# Mutations in a nanobody against a Trichinella pseudospiralis RRM domain-containing protein

Target, an RRM domain-containing protein from Trichinella pseudospiralis: MERQGYDTVVLIDLRSSMNELELSAICSQFGRVMLCEIVDDLPKIGIVSMENSKEASALLQSKKMRSICEFCVPLSQEGGQNI

Starting nanobody binder, numbered sequentially: QVQLQESGGGLVAAGGSLRLSCAASGNLSDLLLVGWYRQAPGKERELVASITNGDVTNYADSVKGRFTISRDNAKNTVYLAMASLKPEDTAVYYCAALRRRPGYDPYSRRGYKLYWGQGTQVTVSS

Backbone model:
């Protein structure tokens, strides 16, 4: 985590009943949600971008997020950050 | 477009080992996340292991200590080394990869796409 920030996380194996509205509401507890999308259905994989890296880090470390998905994985912003 | 091709499946006795390969078209470094999933008959598809383009790995509890995910950028291939195989590991194993879609703004909808391989059968006999 040192010297690199991330604002986007991948949520792997969300519950089958999860939808984008519910996921966005859960994530908004950590700050402003800039993107919330479920990109596949079986398994359910979510992409969530927060306003800043502090909010994304809080989401990643949250016990609440671990209760709703198997893995919460930060995405590298290498391509977007190097321009 | 990303094409993924799994290989290395087969029949093996319990306690044995196999190594699965997932060959990707294009540059493996462009894939943000590559995961191995499996689906046994009558069960839902489940994540087994994943690796990011930053080499962060994750494993399902059922395979920790027995399976290892790795990647070789020179060969454009992600591997799943499976050891101490059990009959309950019997499944079709799928490779999946997440990529940022070219030409999309990083934070717009539909900016990411998941690609799937066709699967390879692993059968572990007792």
């Amino acid at each position: 985590m040192e010297r690199q920030g991330y604002d986007t996380v991948v949520l792997i194996d969300l519950r089958s009943s999860m939808n984008e509205l519910e996921l966005s509401a859960i994530c908004s507890q950590f700050g402003r949600v800039m993107l919330c999308e479920i990109v596949d259905d079986l398994p359910k994989i979510g992409i969530v971008s927060m306003e800043n890296s502090k909010e994304a880090s809080a989401l990643l470390q949250s016990k609440k997020m671990r209760s709703i998905c198997e893995f919460c994985v930060p995405l590298s912003q290498e391509g977007g950050q190097n321009i | 477009q990303v094409q993924l091709q799994e290989s290395g499946g087969g029949l093996v006795a319990a306690g044995g080992s196999l190594r699965l390969s997932c060959a990707a078209s294009g540059n493996l470094s462009d894939l943000l996340l590559v995961g191995w999933y499996r689906q046994a008959p009558g069960k839902e598809r489940e994540l087994v292991a994943s690796i990011t383009n930053g080499d962060v790995t994750n494993y399902a509890d059922s395979v920790k200590g027995r399976f290892t995910i790795s990647r070789d950028n020179a060969k454009n291939t992600v591997y799943l080394a499976m050891a101490s195989l059990k009959p309950e590991d019997t499944a079709v194993y799928y490779c999946a990869a997440l990529r940022r879609r070219p030409g999309y703004d990083p934070y717009s909808r539909r900016g990411y796409k998941l690609y799937w391989g066709q699967g390879t059968q692993v059968t572990v006999s007792s």

All structures and changes in binding were predicted by computation; none was measured.

1. Following mutation of binder arginine 100 to lysine and serine 108 to arginine, both in CDR3, the complex showed essentially unchanged predicted binding. Both positions were peripheral: the first went from grazing target Gly79 and Gly80 to grazing Glu78, and the second lost a marginal contact with target Leu35. The salt bridge to target Glu20 passed from binder Arg109 to Arg110. The starting sequence remained the working design.

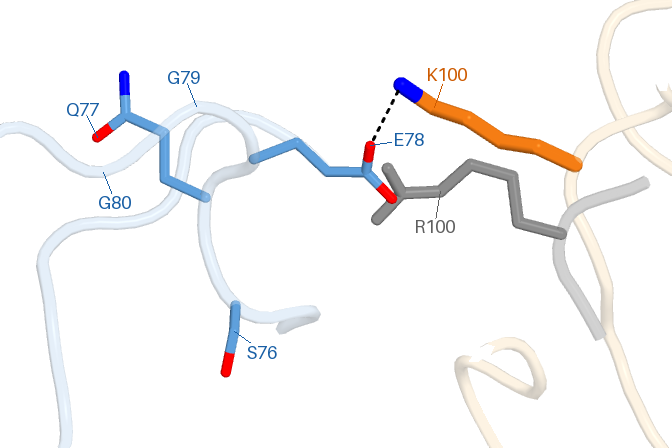
Arginine 100 to lysine near target Glu78, Gly79 and Gly80, with the old side chain gray, the new one orange and target residues blue. Each close-up shows one of several predicted models, with close polar atoms joined by dashes; the text counts only contacts that most of the models share.

2. Under the CDR3 mutations tyrosine 107 to arginine and tyrosine 112 to isoleucine, predicted binding was worse. Tyr107 had hydrogen-bonded to target Asp7, whereas arginine made no stable contact. Tyr112 had spanned target Leu35 and Ile47, but the smaller isoleucine reached only Ile47. The binder also shifted and lost its bridge to target Glu20. Neither mutation was kept.

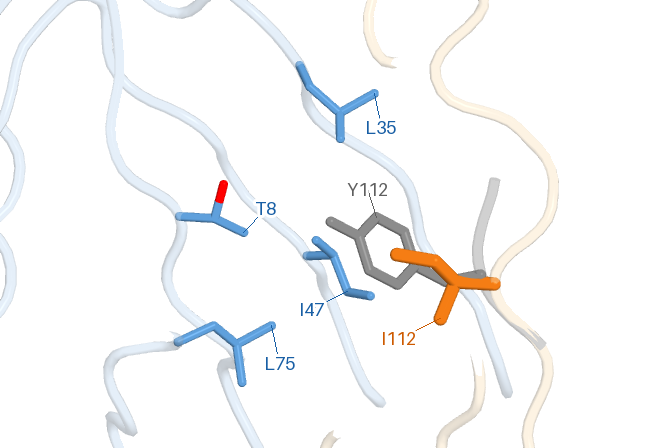
Tyrosine 112 to isoleucine near target Leu35 and Ile47.

3. According to the prediction, arginine 110 to glycine with tyrosine 112 to leucine made the binder worse at holding the target, and both were dropped. No reliable pose emerged. Glycine may have loosened the backbone that hydrogen-bonded to target Glu37, or leucine may have covered target Leu35 and Ile47 less well than a ring.

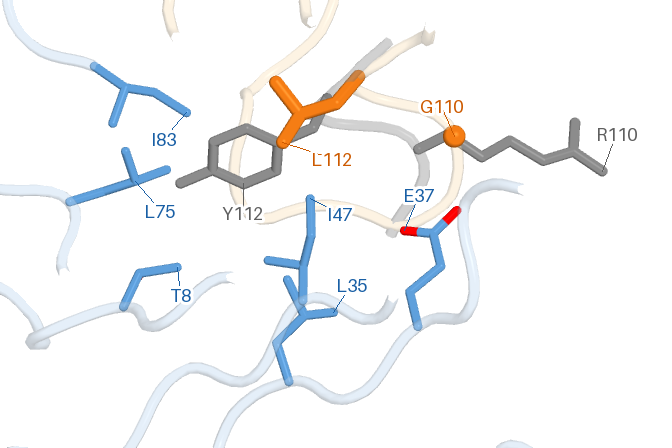
Tyrosine 112 to leucine and arginine 110 to glycine near target Leu35, Glu37 and Ile47.

4. After mutation of arginine 109 to glycine and arginine 110 to tyrosine, the binder lost predicted affinity relative to the working design, which was retained. Tyr110 preserved the backbone hydrogen bond to target Glu37, but Gly109 gave up the salt bridge to target Glu20 and a hydrogen bond to the Cys36 backbone. Removing both neighboring positive charges probably left Glu20 without a partner.

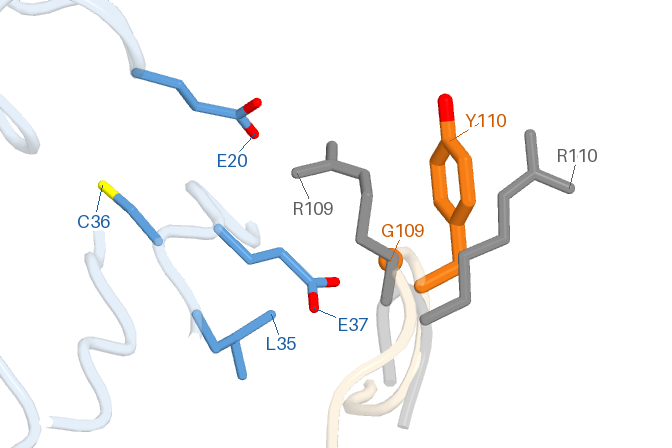
Arginine 109 to glycine and arginine 110 to tyrosine near target Glu20, Cys36 and Glu37.

5. Following serine 108 to asparagine and arginine 109 to methionine, modelled binding was about the same. Neither new residue held a steady contact, but the pose shifted and binder Arg110 took over the bridge to target Glu20. One positive charge here therefore appeared sufficient. The working design did not change.

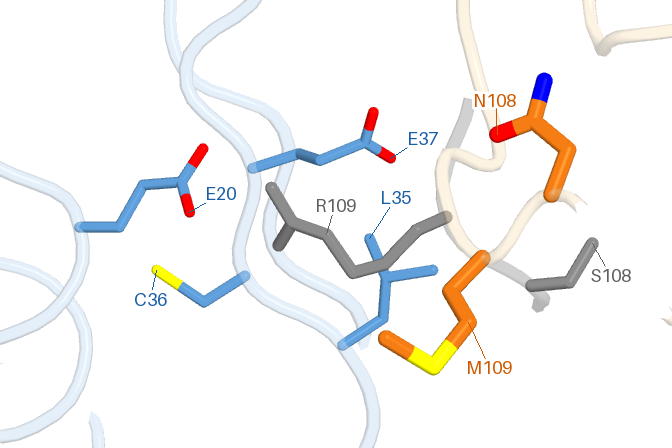
Arginine 109 to methionine and serine 108 to asparagine near target Glu20 and Leu35.

6. Under asparagine 58 to proline in CDR2 and arginine 110 to lysine, predicted binding was better. Asn58 had rested against target Phe71, and proline also reached Val73, its nonpolar ring plausibly suiting these hydrophobic strand residues. Lys110 kept the charge and the backbone bond to target Glu37, while binder Val56 gained contact with target Pro74. Both mutations entered the working design.

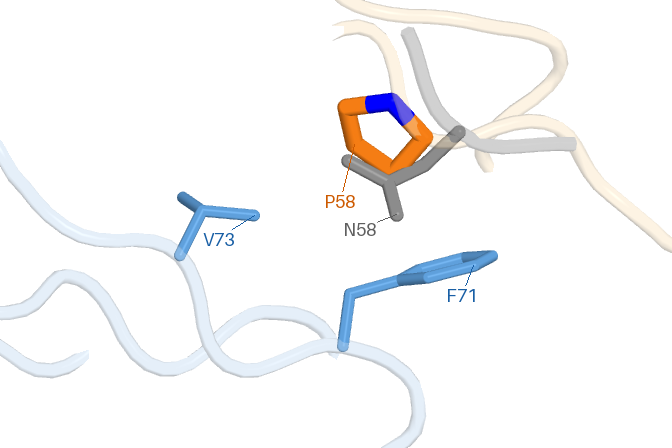
Asparagine 58 to proline near target Phe71 and Val73.

7. In the prediction, proline 58 to arginine with lysine 113 to arginine in CDR3 weakened the binder's hold, and neither was kept. Arg58 still lay against target Phe71 and Val73, and position 113 had no stable contact before or after. The contacts did not explain the loss, although a flexible, charged side chain may suit that hydrophobic patch poorly.

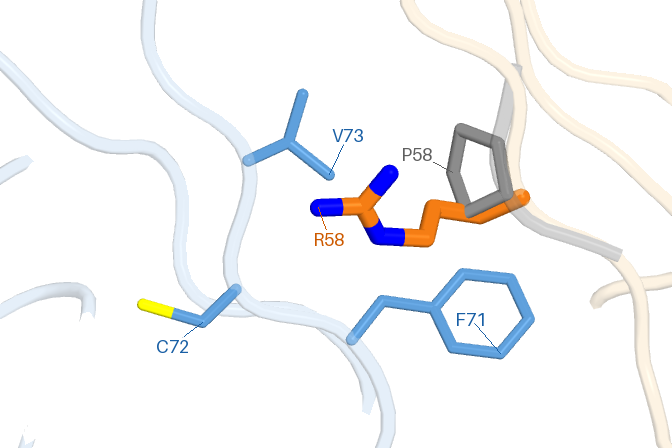
Proline 58 to arginine near target Phe71, Cys72 and Val73.

8. After threonine 52 to isoleucine in CDR2 and tyrosine 107 to tryptophan, predicted affinity fell. Ile52 added target Ile12 to the existing Val73 contact, but Trp107 lost the tyrosine's contacts with target Asp7, Met34 and Ser49. The binder moved, separating its Pro58 from target Val73 and its Tyr112 from target Leu35, which may have outweighed the added packing. The variant was discarded.

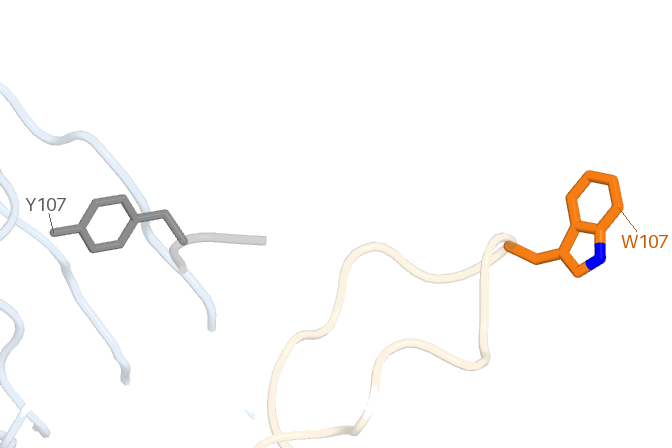
Tyrosine 107 to tryptophan, with the old binder laid onto the new pose and no target residue close enough to be drawn.

9. Following valine 56 to isoleucine in CDR2 and tyrosine 112 to phenylalanine, the complex showed improved predicted binding. The larger Ile56 touched target Val73 as well as Pro74. Phe112 kept target Leu35 and Ile47 and added packing and a backbone hydrogen bond with Glu37, to which binder Gly111 also bonded. Both mutations plausibly offered these strands a better nonpolar fit. Binder Tyr107 left target Asp7 as the pose shifted, suggesting that this bond was dispensable. The variant became the working design.

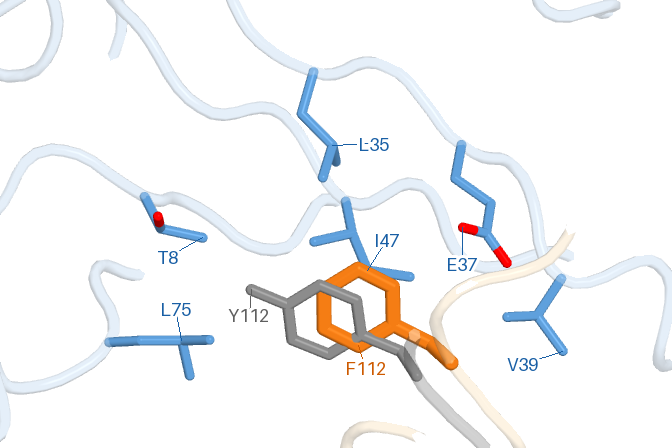
Tyrosine 112 to phenylalanine near target Leu35, Glu37 and Ile47.

10. Under glycine 54 to proline in CDR2 and phenylalanine 112 to leucine, predicted binding was far worse, with no dependable pose. Gly54 had only brushed target Ser76, but proline may have distorted the loop. Position 112 again lost its ring, as in variants 2 and 3, though never as a lone change. Both mutations were rejected.

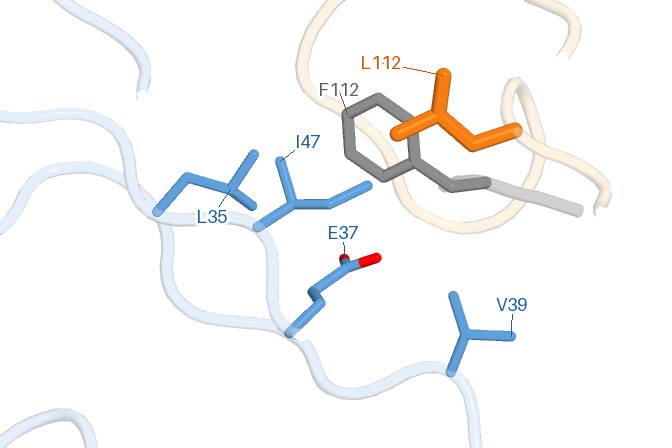
Phenylalanine 112 to leucine near target Leu35, Glu37 and Ile47.

11. According to the prediction, leucine 32 to histidine in CDR1 with tyrosine 59 to methionine in CDR2 left the binder much worse at holding the target. His32 still met target Leu75, and position 59 still only grazed target Phe71. However, the pose shifted, and binder Asn53, Ile56 and Gly111 each lost a contact. Histidine may have fitted against Leu75 less well than leucine did. Neither mutation was kept.

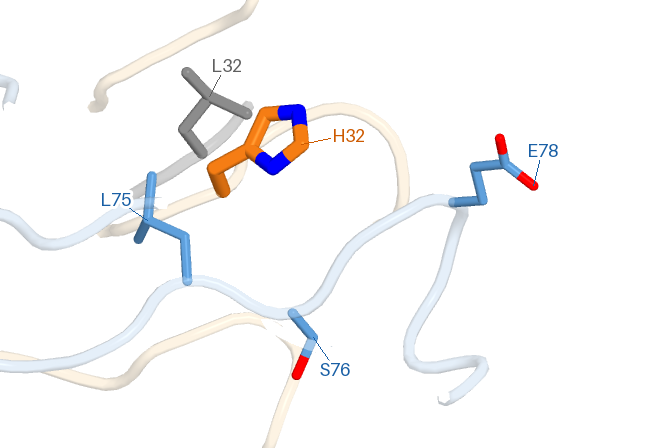
Leucine 32 to histidine near target Leu75 and Ser76.

12. After leucine 32 to phenylalanine and arginine 100 to lysine, the binder showed a large loss in predicted affinity, and the working design stood. Phe32 stayed against target Leu75 and position 100 remained out of steady contact, but binder Ile56 lost target Val73 and binder Phe112 packed no longer against target Glu37. Since Lys100 had been tolerated in variant 1, a ring at position 32 seemed the likelier cause.

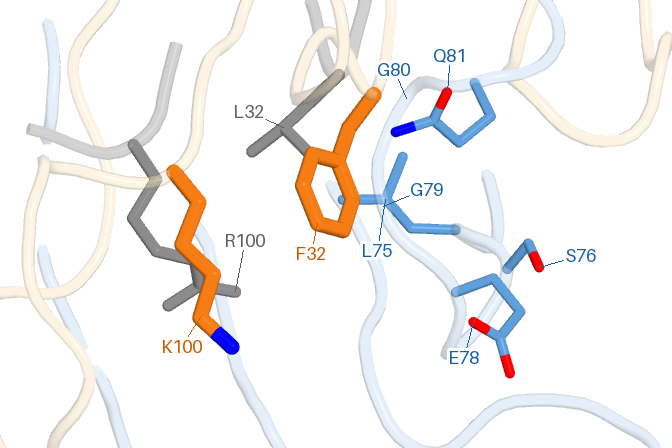
Leucine 32 to phenylalanine and arginine 100 to lysine near target Leu75, Glu78 and Gly79.

13. Following leucine 33 to alanine in CDR1 and serine 50 to arginine in CDR2, computed binding was severely impaired and the pose became uncertain. Leu33 had lightly touched target Val10, Ile12 and Val73, and Ser50 had just reached Ile12. Alanine may have left a gap over this hydrophobic surface, or arginine may have crowded it with charge. Both were dropped.

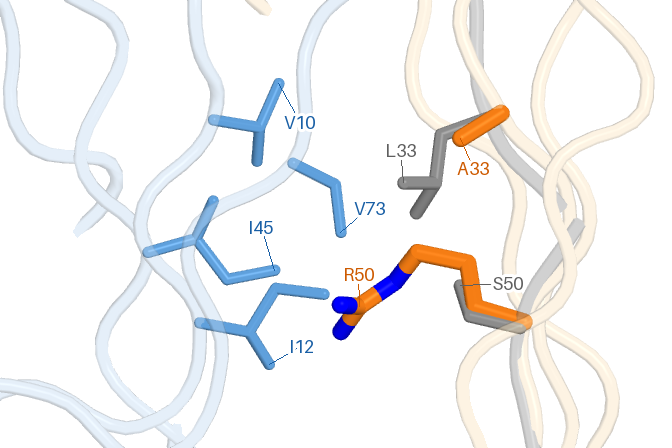
Serine 50 to arginine and leucine 33 to alanine, laid onto the earlier design's pose, near target Val10, Ile12 and Val73.

14. Under the CDR1 mutations aspartate 30 to asparagine and leucine 33 to threonine, predicted binding was far worse. Position 30, previously without stable contact, grazed target Gln81. In a shifted pose, Thr33 skimmed target Val10 and Leu75 but no longer Ile12 or Val73, suggesting a poor match to leucine's shape. The variant was set aside.

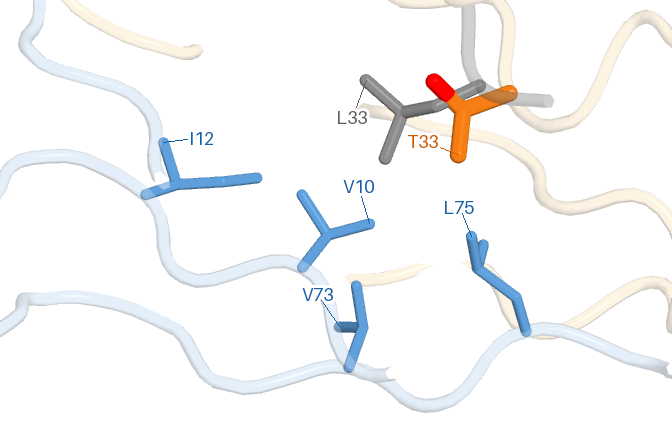
Leucine 33 to threonine near target Val10, Ile12, Val73 and Leu75.

15. In the prediction, asparagine 53 to serine in CDR2 with lysine 110 to phenylalanine greatly weakened the binder's hold. The shorter Ser53 lost the hydrogen bond to the backbone of target Ser76. Lys110 had by now been forming the salt bridge to target Glu20 and a hydrogen bond to the Ile38 backbone, and phenylalanine made neither. Either loss could have contributed, and both mutations were discarded.

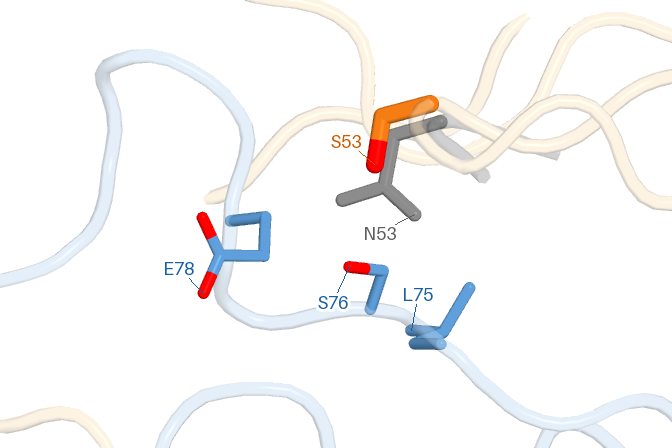
Asparagine 53 to serine near target Leu75 and Ser76.

16. After aspartate 30 to threonine and leucine 33 to phenylalanine, predicted affinity dropped sharply. Thr30 made no stable contact. Phe33 pressed against target Ile12, but the binder shifted and its Asn53, Ile56 and Gly111 lost contacts. With variants 13 and 14, this suggested that position 33 needed leucine's size and shape, although no variant isolated it. The working design was unchanged.

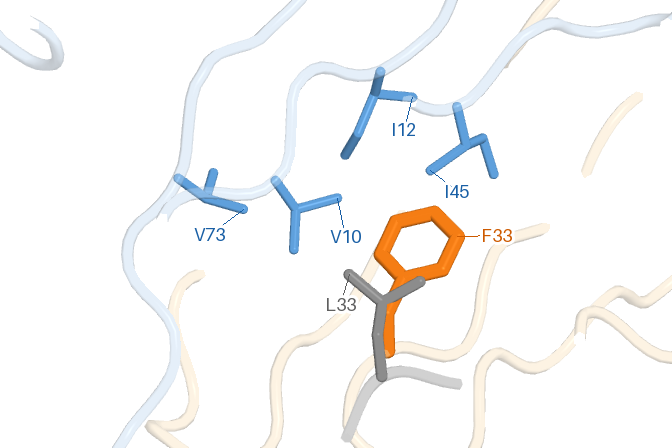
Leucine 33 to phenylalanine near target Val10, Ile12 and Val73.

17. Following lysine 113 to alanine and leucine 114 to arginine in CDR3, the complex showed improved predicted binding. Position 113 stayed out of steady contact. Arg114 retained the leucine's packing against target Asp41 and Ile45, and added a salt bridge to Asp41 and hydrogen bonds to the backbone of Asp41 and Pro43. Its aliphatic stem and charged tip probably suited this acidic loop. Both mutations were carried forward.

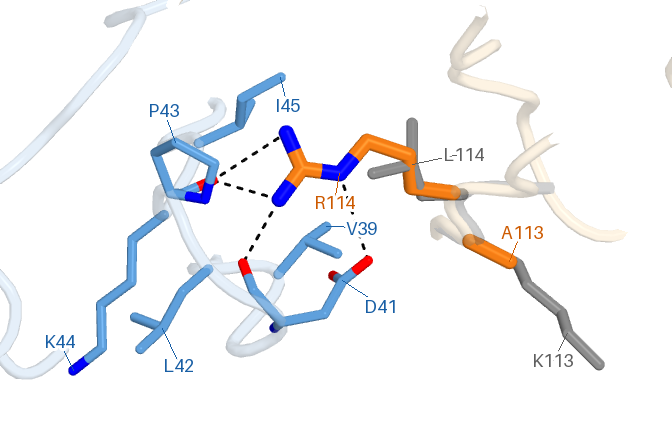
Leucine 114 to arginine and lysine 113 to alanine near target Asp41, Pro43 and Ile45.

Variant 17 was the best design overall, with a confidently modelled interface and far better predicted binding than the start. It carried Ile56, Pro58, Lys110, Phe112, Ala113 and Arg114.

Final sequence: QVQLQESGGGLVAAGGSLRLSCAASGNLSDLLLVGWYRQAPGKERELVASITNGDITPYADSVKGRFTISRDNAKNTVYLAMASLKPEDTAVYYCAALRRRPGYDPYSRKGFARYWGQGTQVTVSS

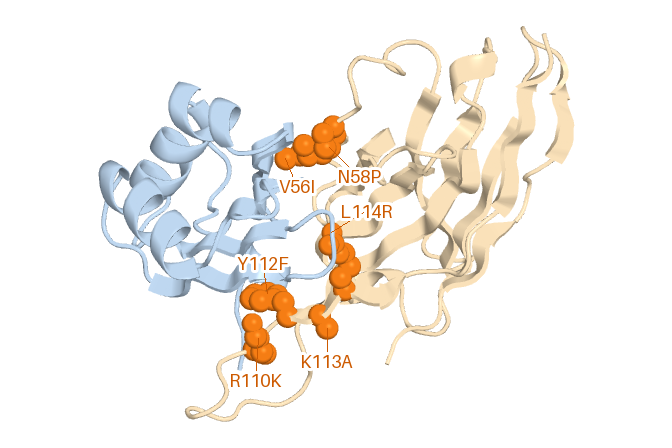
The final complex, with the target pale blue, the binder pale orange and side chains that differ from the start as orange spheres.

Because mutations came in pairs, individual preferences remained inferences. The predictions favored nonpolar coverage of the target's strands: binder Ile56 and Pro58 over target Phe71, Val73 and Pro74, and an aromatic ring at binder position 112 over target Leu35 and Ile47. They also favored leucines at binder positions 32 and 33, beside target Leu75 and Ile12.

Among polar contacts, the predictions favored a positive charge at binder position 109 or 110 for target Glu20, arginine at 114 for target Asp41, asparagine at 53 for the target Ser76 backbone, and CDR3 backbone bonds to target Glu37. They disfavored variants that replaced either CDR1 leucine, put an aliphatic residue at 112, placed arginine at 50 or 58 against the hydrophobic strands, or left target Glu20 without a positive partner.